# Side-chain substitutions in a minibinder against a CBU_0592 family membrane protein

A tryptophan midway along the sequence of a bacterial CBU_0592 family membrane protein was the most distinctive residue of the site studied here. It stood on a largely nonpolar helical surface that also carried an arginine and a lysine. The binder was a 92-residue minibinder that met this surface with two helices. All structures and outcomes below are a model's in silico predictions, not measurements.

Target sequence: MDTTKILIELAGWTGSVAIVGAYAGLSYGRLSPHSSFYQGLNFWGSIGLILNTGYYKAYPSMVVNIIWVAIAGWAWYTLYKKKQSVV

Starting binder: DKVLFAIILNIIEFVQMMLYIMDLDEELFKKKKKAAKKKEETGDDDDEEVKKLSKEALEMEDKVDAAMYEMFLSQFKNFFEIIQLNLELDNQ

Co-folded model of the target and the binder:
Amino acid sequence: MDTTKILIELAGWTGSVAIVGAYAGLSYGRLSPHSSFYQGLNFWGSIGLILNTGYYKAYPSMVVNIIWVAIAGWAWYTLYKKKQSVV
Amino acid sequence: DKVLFAIILNIIEFVQMMLYIMDLDEELFKKKKKAAKKKEETGDDDDEEVKKLSKEALEMEDKVDAAMYEMFLSQFKNFFEIIQLNLELDNQ
Repeated sequence: MDTTKILIELAGWTGSVAIVGAYAGLSYGRLSPHSSFYQGLNFWGSIGLILNTGYYKAYPSMVVNIIWVAIAGWAWYTLYKKKQSVV
Repeated sequence: DKVLFAIILNIIEFVQMMLYIMDLDEELFKKKKKAAKKKEETGDDDDEEVKKLSKEALEMEDKVDAAMYEMFLSQFKNFFEIIQLNLELDNQ
């Protein structure tokens, strides 16, 4: 199997699991938007899906994931700053 | 297909690590709630129980962050190993 395709499949499946898992955790009340774990899953998961959707030329989905990375990254950064202010 | 099986096993491992860290994060939420409740009850940030509970929550938060880092690092390591497996099988 082509190495690039293996990377794209790995990124797509792990990214999908991360995002679905984060949303499921939120929906069942086990995660919070204020959790760095929740935002980290969304951030890295969306990067994986950017790679996957870009490879397969699924551009509407790729754009959604670019936006998601920005939202999750900003949320994650603000959580990091709040943790530093408490210490 | 050995490569496909390895990919599936990697996904299963990732899900298991996510569930573990979700349990840790739930414990962190409980510790934060307990510390906040005690602080409200005493009204004193210098109370020994408030300081103890706040320290426990901070230590748990560091534990969750470390576990998350290790999960992502383990995934990058597994990606590399799966690529190596594919290259070895292509040479056969």

The binder's first helix ran from target Ile6 to the loop bearing Arg30. Its second reached target Lys83, passed over the tryptophan, Trp44, and returned to the target's amino terminus. Each mutant was made from, and compared with, the incumbent, meaning the best design up to that point. Substitutions always refer to the binder.

## p.Asp65Pro + p.Phe72Tyr + p.Asn86Asp

Once p.Asp65Pro + p.Phe72Tyr + p.Asn86Asp was introduced, the predicted interaction weakened greatly. Asp65 had formed a salt bridge with target Lys83, Phe72 had rested on target Leu41 and Trp44, and Asn86 had hydrogen-bonded to the backbone of target Met1. The mutant could not be placed reliably. Proline may have disturbed the second helix, but this comparison separated none of the substitutions.

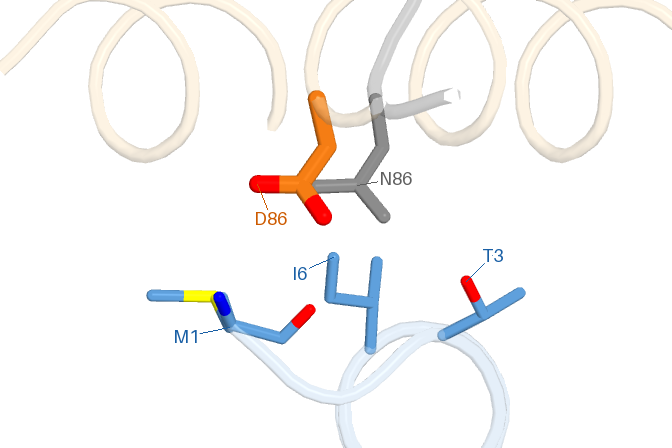
Close-up of p.Asn86Asp, with the old side chain in gray, the new one in orange, and target Met1, Thr3 and Ile6 in blue. In every panel, a dashed line is a polar contact in that particular model; the text counts only contacts that most of the models share.

## p.Asp23Ser + p.Glu61Leu + p.Phe79Trp

For p.Asp23Ser + p.Glu61Leu + p.Phe79Trp, the computed call was far worse. Asp23 had paired with target Arg30, Glu61 had lain against target Lys83, and Phe79 had covered target Leu10, Ala11 and Thr14. No trustworthy complex emerged, so lost charge and crowding by the larger indole both remained conjectures.

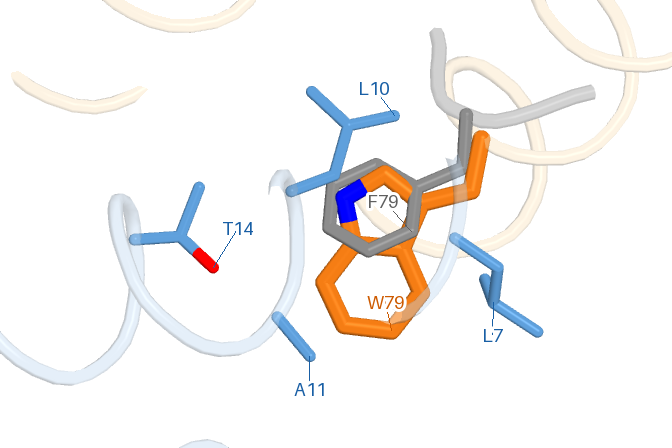
The p.Phe79Trp substitution beside target Leu7, Leu10, Ala11 and Thr14.

## p.Phe72Tyr

What p.Phe72Tyr alone did to predicted binding was reduce it sharply. The phenylalanine had packed against target Leu41 and Trp44, whereas the tyrosine variant had no dependable binding mode. The added hydroxyl presumably lacked either room or a polar partner in this nonpolar patch. This substitution could by itself have accounted for the first mutant's decline.

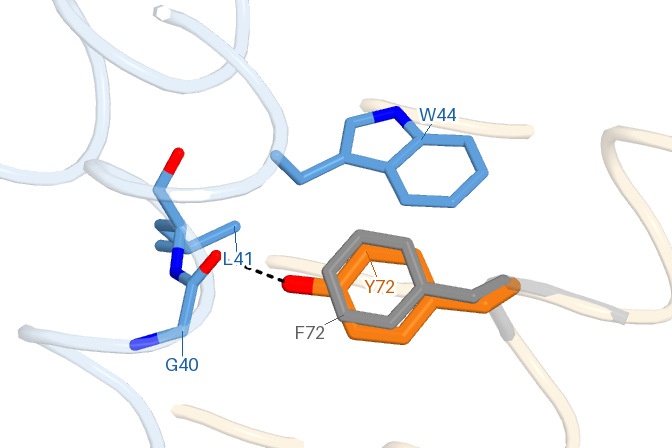
The p.Phe72Tyr substitution with target Gly40, Leu41 and Trp44.

## p.Val3Phe

In essence, p.Val3Phe pushed modelled binding downward. Near the start of the first helix, valine and phenylalanine both met target Ile6. The ring thus added bulk without finding another partner, although the contacts did not explain the loss.

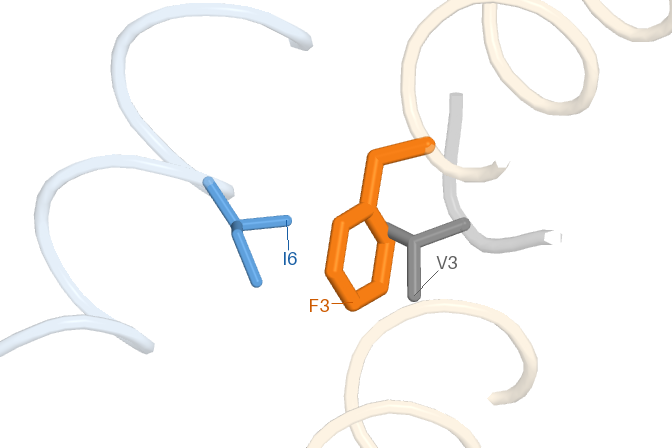
The p.Val3Phe substitution next to target Ile6.

## p.Asp65Trp + p.Asp90Asn

When the binder took on p.Asp65Trp + p.Asp90Asn, its engagement was predicted to be impaired. Trp65 gave up the salt bridge to target Lys83 and spread over target Ser36, Trp76, Tyr80 and Lys83, while binder Phe72 lost target Leu41. Position 90 only grazed target Met1 in either form. Broader packing apparently did not make up for these losses, though neither substitution was tested alone.

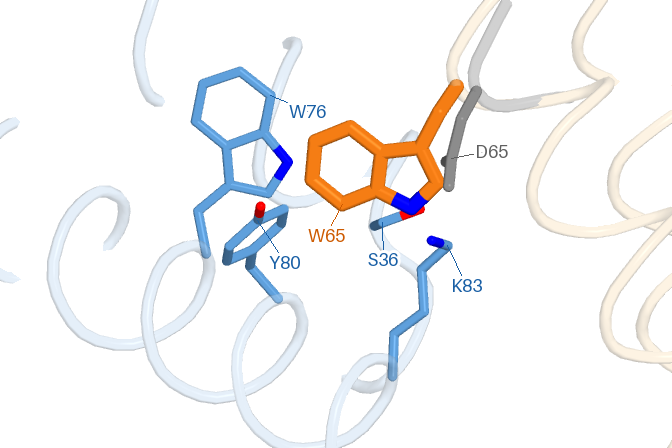
The p.Asp65Trp substitution among target Ser36, Trp76, Tyr80 and Lys83.

## p.Asp25Ser

According to the model, p.Asp25Ser probably impaired recognition of the target. Asp25, in the first helix, had leaned on target Leu31 and hydrogen-bonded to target Ser35. Serine made only marginal contact with these residues and their neighbours, which suggested that it was too short to reach the loop effectively.

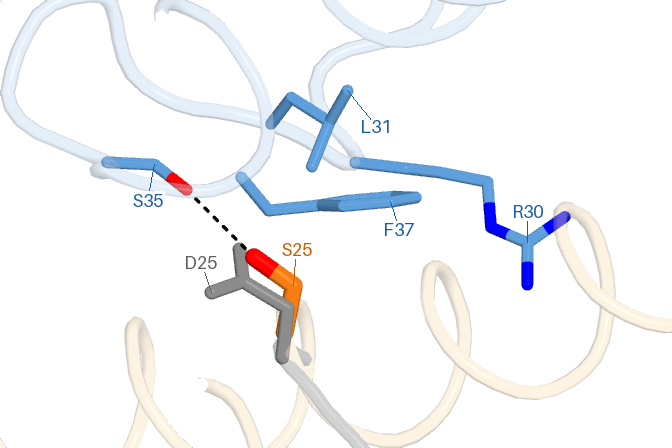
The p.Asp25Ser substitution with target Arg30, Leu31, Ser35 and Phe37.

## p.Val3Ala + p.Phe14Leu + p.Leu87Phe

With p.Val3Ala + p.Phe14Leu + p.Leu87Phe in place, the modelled interaction weakened severely. Ala3 no longer held target Ile6, and Phe87 lost the leucine's faint contact with target Thr3. Leu14 kept target Val17 but exchanged Ala18 for Thr14 and Trp44, while binder Phe72 parted from target Leu41. Smaller side chains may have loosened the seating of the first helix, but the blame could not be apportioned.

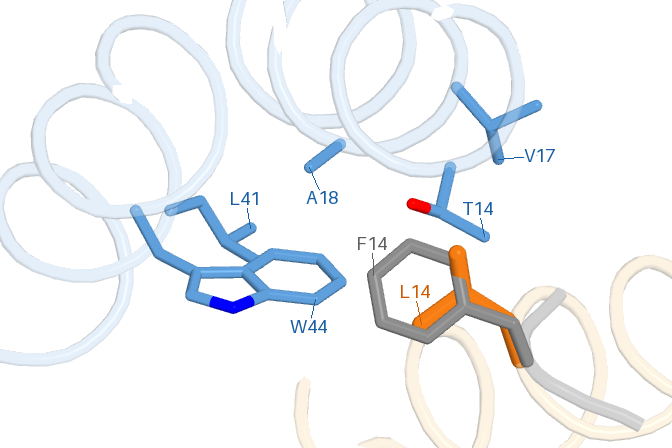
The p.Phe14Leu substitution with target Thr14, Val17, Ala18, Leu41 and Trp44.

## p.Leu87Met

The computed call on p.Leu87Met was no appreciable difference. Leucine had scarcely reached target Thr3, and methionine found no lasting partner, although binder Asp90 gained a hydrogen bond to the backbone of target Met1. Position 87 appeared peripheral, and the substitution was not kept.

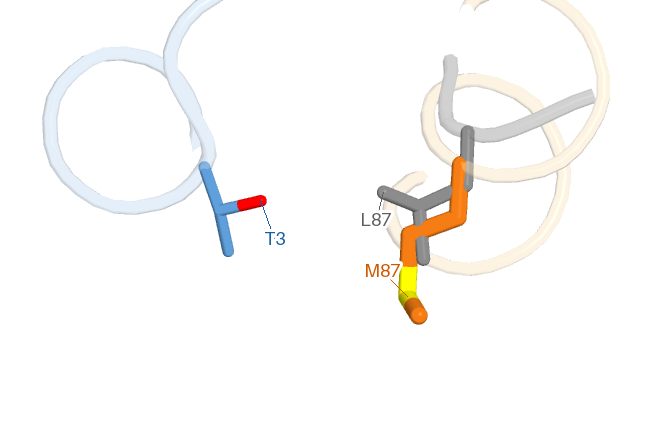
The p.Leu87Met substitution near target Thr3.

## p.Asp1Ile + p.Asp90Trp

The effect of p.Asp1Ile + p.Asp90Trp on predicted binding was a steep reduction. Both aspartates, at opposite ends of the binder's sequence, had merely brushed target Met1, yet the mutant could not be positioned with confidence. Such slight contacts left the size of the effect unexplained.

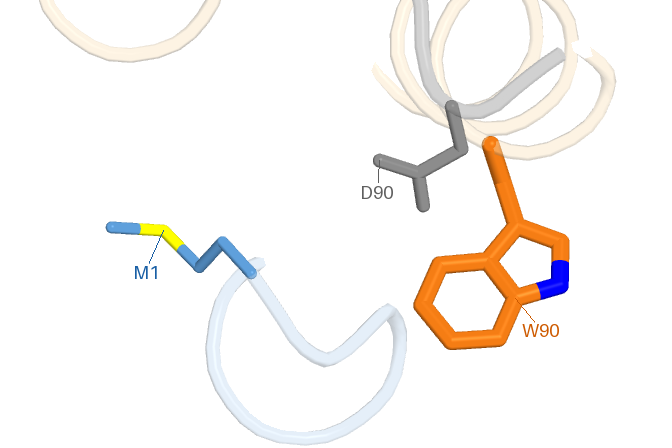
The p.Asp90Trp substitution near target Met1.

## p.Ile7Met

Put simply, p.Ile7Met pushed predicted binding upward. Isoleucine in the first helix had packed against target Leu10, and methionine retained that contact while extending to target Glu9. Its longer, unbranched chain probably followed the helical surface more closely. This mutant became the incumbent.

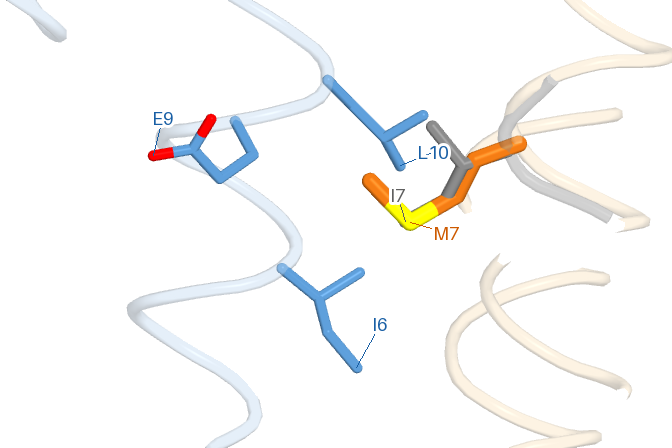
The p.Ile7Met substitution with target Ile6, Glu9 and Leu10.

## p.Glu26Gly + p.Phe29Ile

A binder carrying p.Glu26Gly + p.Phe29Ile was expected to engage the target less well than the incumbent. Gly26 lost the salt bridge to target Arg30, while Ile29 reached target Ser32 from a previously unengaged position. Binder Met18 and Met22 also lost target Ala18 and Arg30, respectively. Glycine's low helix propensity may have contributed, but its effect was not separable from that of the lost charge or the isoleucine.

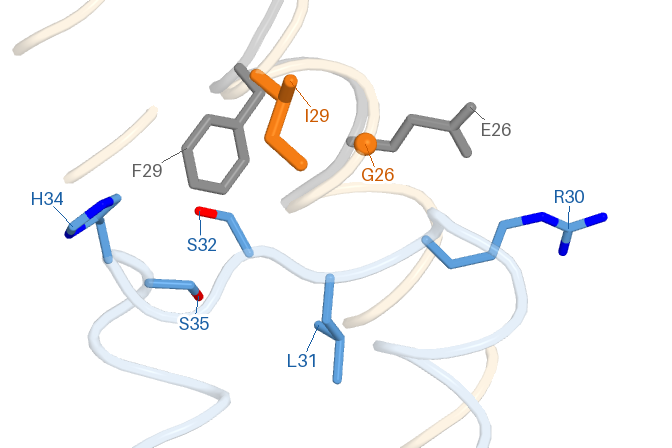
The p.Glu26Gly + p.Phe29Ile substitutions with target Arg30, Leu31, Ser32, His34 and Ser35.

## p.Ile11Pro + p.Asp90Asn

Per the model, p.Ile11Pro + p.Asp90Asn probably diminished recognition. Ile11 had lain on target Trp13 and Thr14, whereas proline only skimmed target Val17. Position 90 stayed marginal. Binder Met7 and Asn10 gained contacts near the target's amino terminus, but Met18 lost target Ala18 and Phe79 lost target Thr14. This redistribution was consistent with proline distorting the first helix.

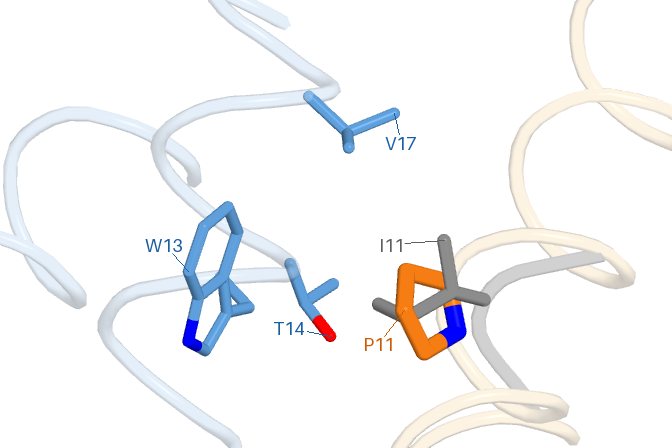
The p.Ile11Pro substitution with target Trp13, Thr14 and Val17.

## p.Phe29Met + p.Phe79Tyr

Once p.Phe29Met + p.Phe79Tyr was introduced, the predicted interaction strengthened. Tyr79 preserved the ring's packing against target Leu10, Ala11 and Thr14, and added hydrogen bonds to Thr14 and the Leu10 backbone. Met29 met target Ser35, where phenylalanine had lacked a stable contact. A hydroxyl plausibly suited position 79, unlike position 72, because polar partners were within reach, although Met29 may have shared the credit. Both substitutions passed into the incumbent.

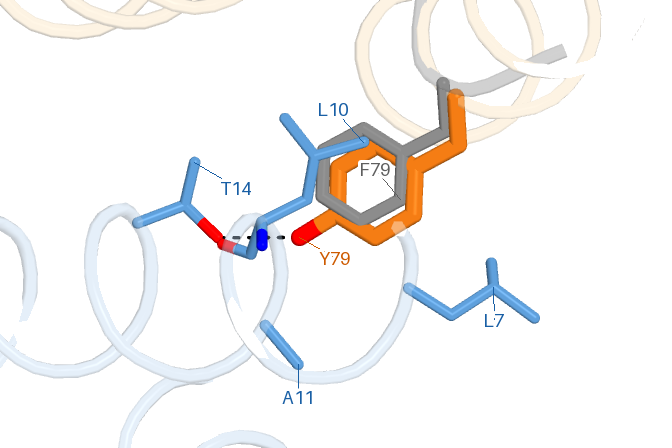
The p.Phe79Tyr substitution with target Leu7, Leu10, Ala11 and Thr14.

## p.Ile82Leu

For p.Ile82Leu, the model's call was far worse. Both isomers touched target Leu10 from the second helix, but binder Met18 lost target Ala18 and Tyr79 lost target Ala11. Moving the side-chain branch may have shifted the packing of both helices, though the contacts only partly explained so large a decline.

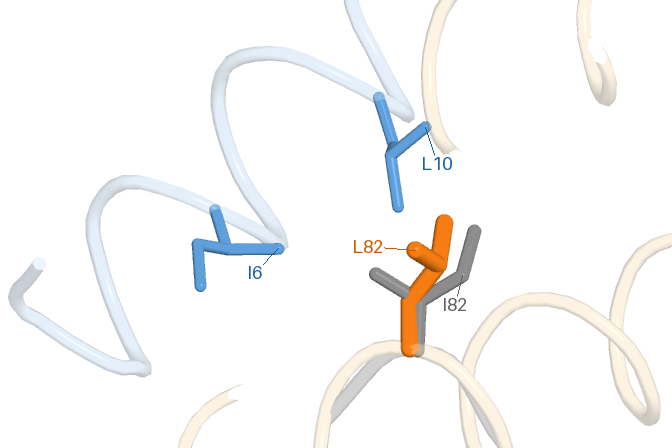
The p.Ile82Leu substitution beside target Ile6 and Leu10.

## p.Met7Phe + p.Ile83Leu

What p.Met7Phe + p.Ile83Leu did to computed binding was essentially nothing. Phe7 added target Trp13 to Glu9 and Leu10, and Leu83 added target Ile6 to Thr3 and Leu7. Binder Leu58 and Tyr79 also gained target Val87 and Leu7, respectively. The wider contact brought no predicted advantage, and the incumbent retained Met7 and Ile83.

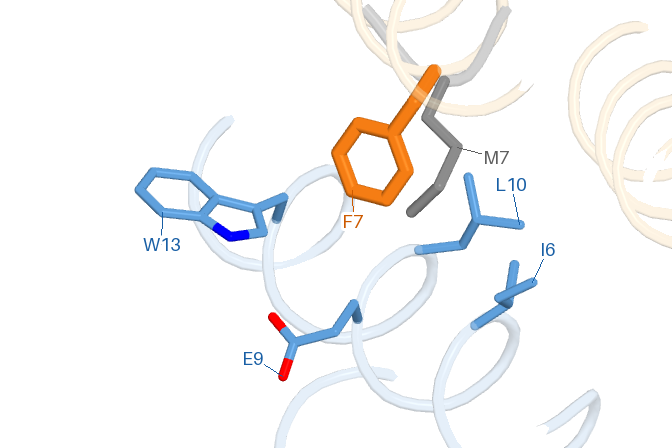
The p.Met7Phe substitution with target Ile6, Glu9, Leu10 and Trp13.

## p.Met68Asn + p.Ile82Gln + p.Asn86Phe

Taken together, p.Met68Asn + p.Ile82Gln + p.Asn86Phe drove modelled binding far downward. Met68 had nestled against target Ser36, Phe37 and Trp76, Ile82 had covered target Leu10, and Asn86 had hydrogen-bonded to the target Met1 backbone. No credible arrangement was found for the mutant. Placing amides at packing positions and removing a hydrogen-bonding side chain were both plausible causes.

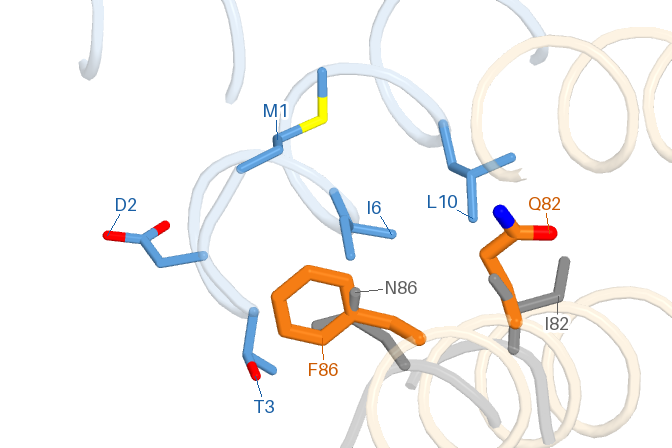
The p.Ile82Gln + p.Asn86Phe substitutions with target Met1, Asp2, Thr3, Ile6 and Leu10.

## p.Asp25Asn + p.Glu26Ser + p.Phe76Leu

When the binder acquired p.Asp25Asn + p.Glu26Ser + p.Phe76Leu, its engagement was predicted to be enhanced. Asn25 let go of target Phe37 but kept Leu31 and the hydrogen bond to Ser35. It also bonded to the target Arg30 backbone, probably because an amide can donate a hydrogen bond where a carboxylate cannot. Ser26 surrendered the salt bridge to that arginine, and Leu76 lay against target Trp44 as phenylalanine had.

Elsewhere, binder Met22, Met29 and Tyr69 gained target Gly21, Leu31 and Trp76, respectively, while binder Ile11, Met18 and Met22 lost target Thr14, Ala18 and Arg30. No single substitution could be credited, and all three were carried forward.

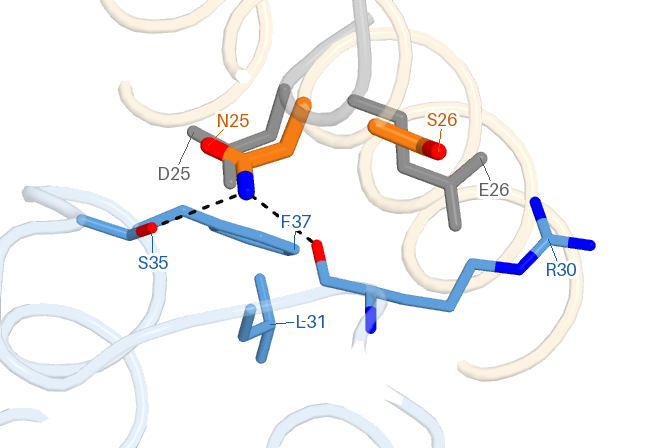
The p.Asp25Asn + p.Glu26Ser substitutions with target Arg30, Leu31, Ser35 and Phe37.

## The resulting design and the target's preferences

The best design overall carried p.Ile7Met + p.Asp25Asn + p.Glu26Ser + p.Phe29Met + p.Phe76Leu + p.Phe79Tyr. Its predicted binding was far better than that of the starting binder, and its interface was modelled with confidence.

Final binder: DKVLFAMILNIIEFVQMMLYIMDLNSELMKKKKKAAKKKEETGDDDDEEVKKLSKEALEMEDKVDAAMYEMFLSQLKNYFEIIQLNLELDNQ

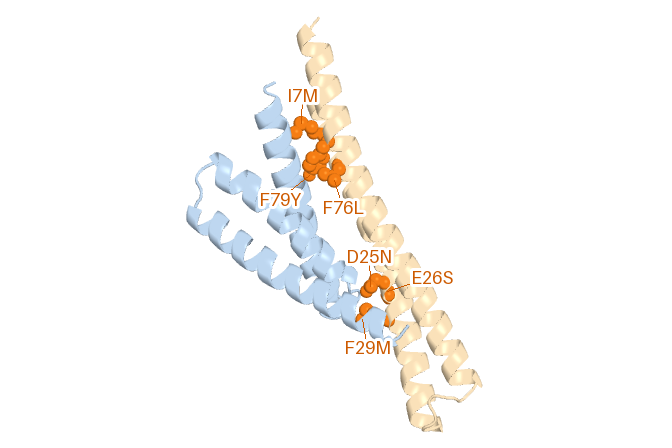
The whole final complex, with the target in pale blue, the binder in pale orange, and side chains that differ from the start as orange spheres.

The predictions favored a long nonpolar face spanning both binder helices. On the first, Val3, Met7, Ile11, Phe14, Met18 and Met22 followed the target from Ile6 to Leu31, with methionine preferred to isoleucine at position 7. On the second, the clearest preferences were phenylalanine at 72, against target Leu41 and Trp44, and β-branched isoleucine at 82, against target Leu10. Met68 and Leu76 extended this face.

Polar groups were favored where they had partners: Tyr79 at target Thr14 and the Leu10 backbone, and Asn25 at target Ser35 and the Arg30 backbone, although each arrived with other substitutions. The design also retained Asn86 at target Met1, Asp23 at target Arg30, and Asp62 and Asp65 at target Lys83. The salt bridge from position 26 was dispensable in at least one combination.

The predictions argued against tyrosine at 72, leucine at 82, serine at 25 and phenylalanine at 3. Less directly, they disfavored proline or glycine within the helices and polar replacements at 68 and 82. Additional contacts did not by themselves improve predicted binding, which seemed to depend more on side-chain shape and well-placed hydrogen bonds.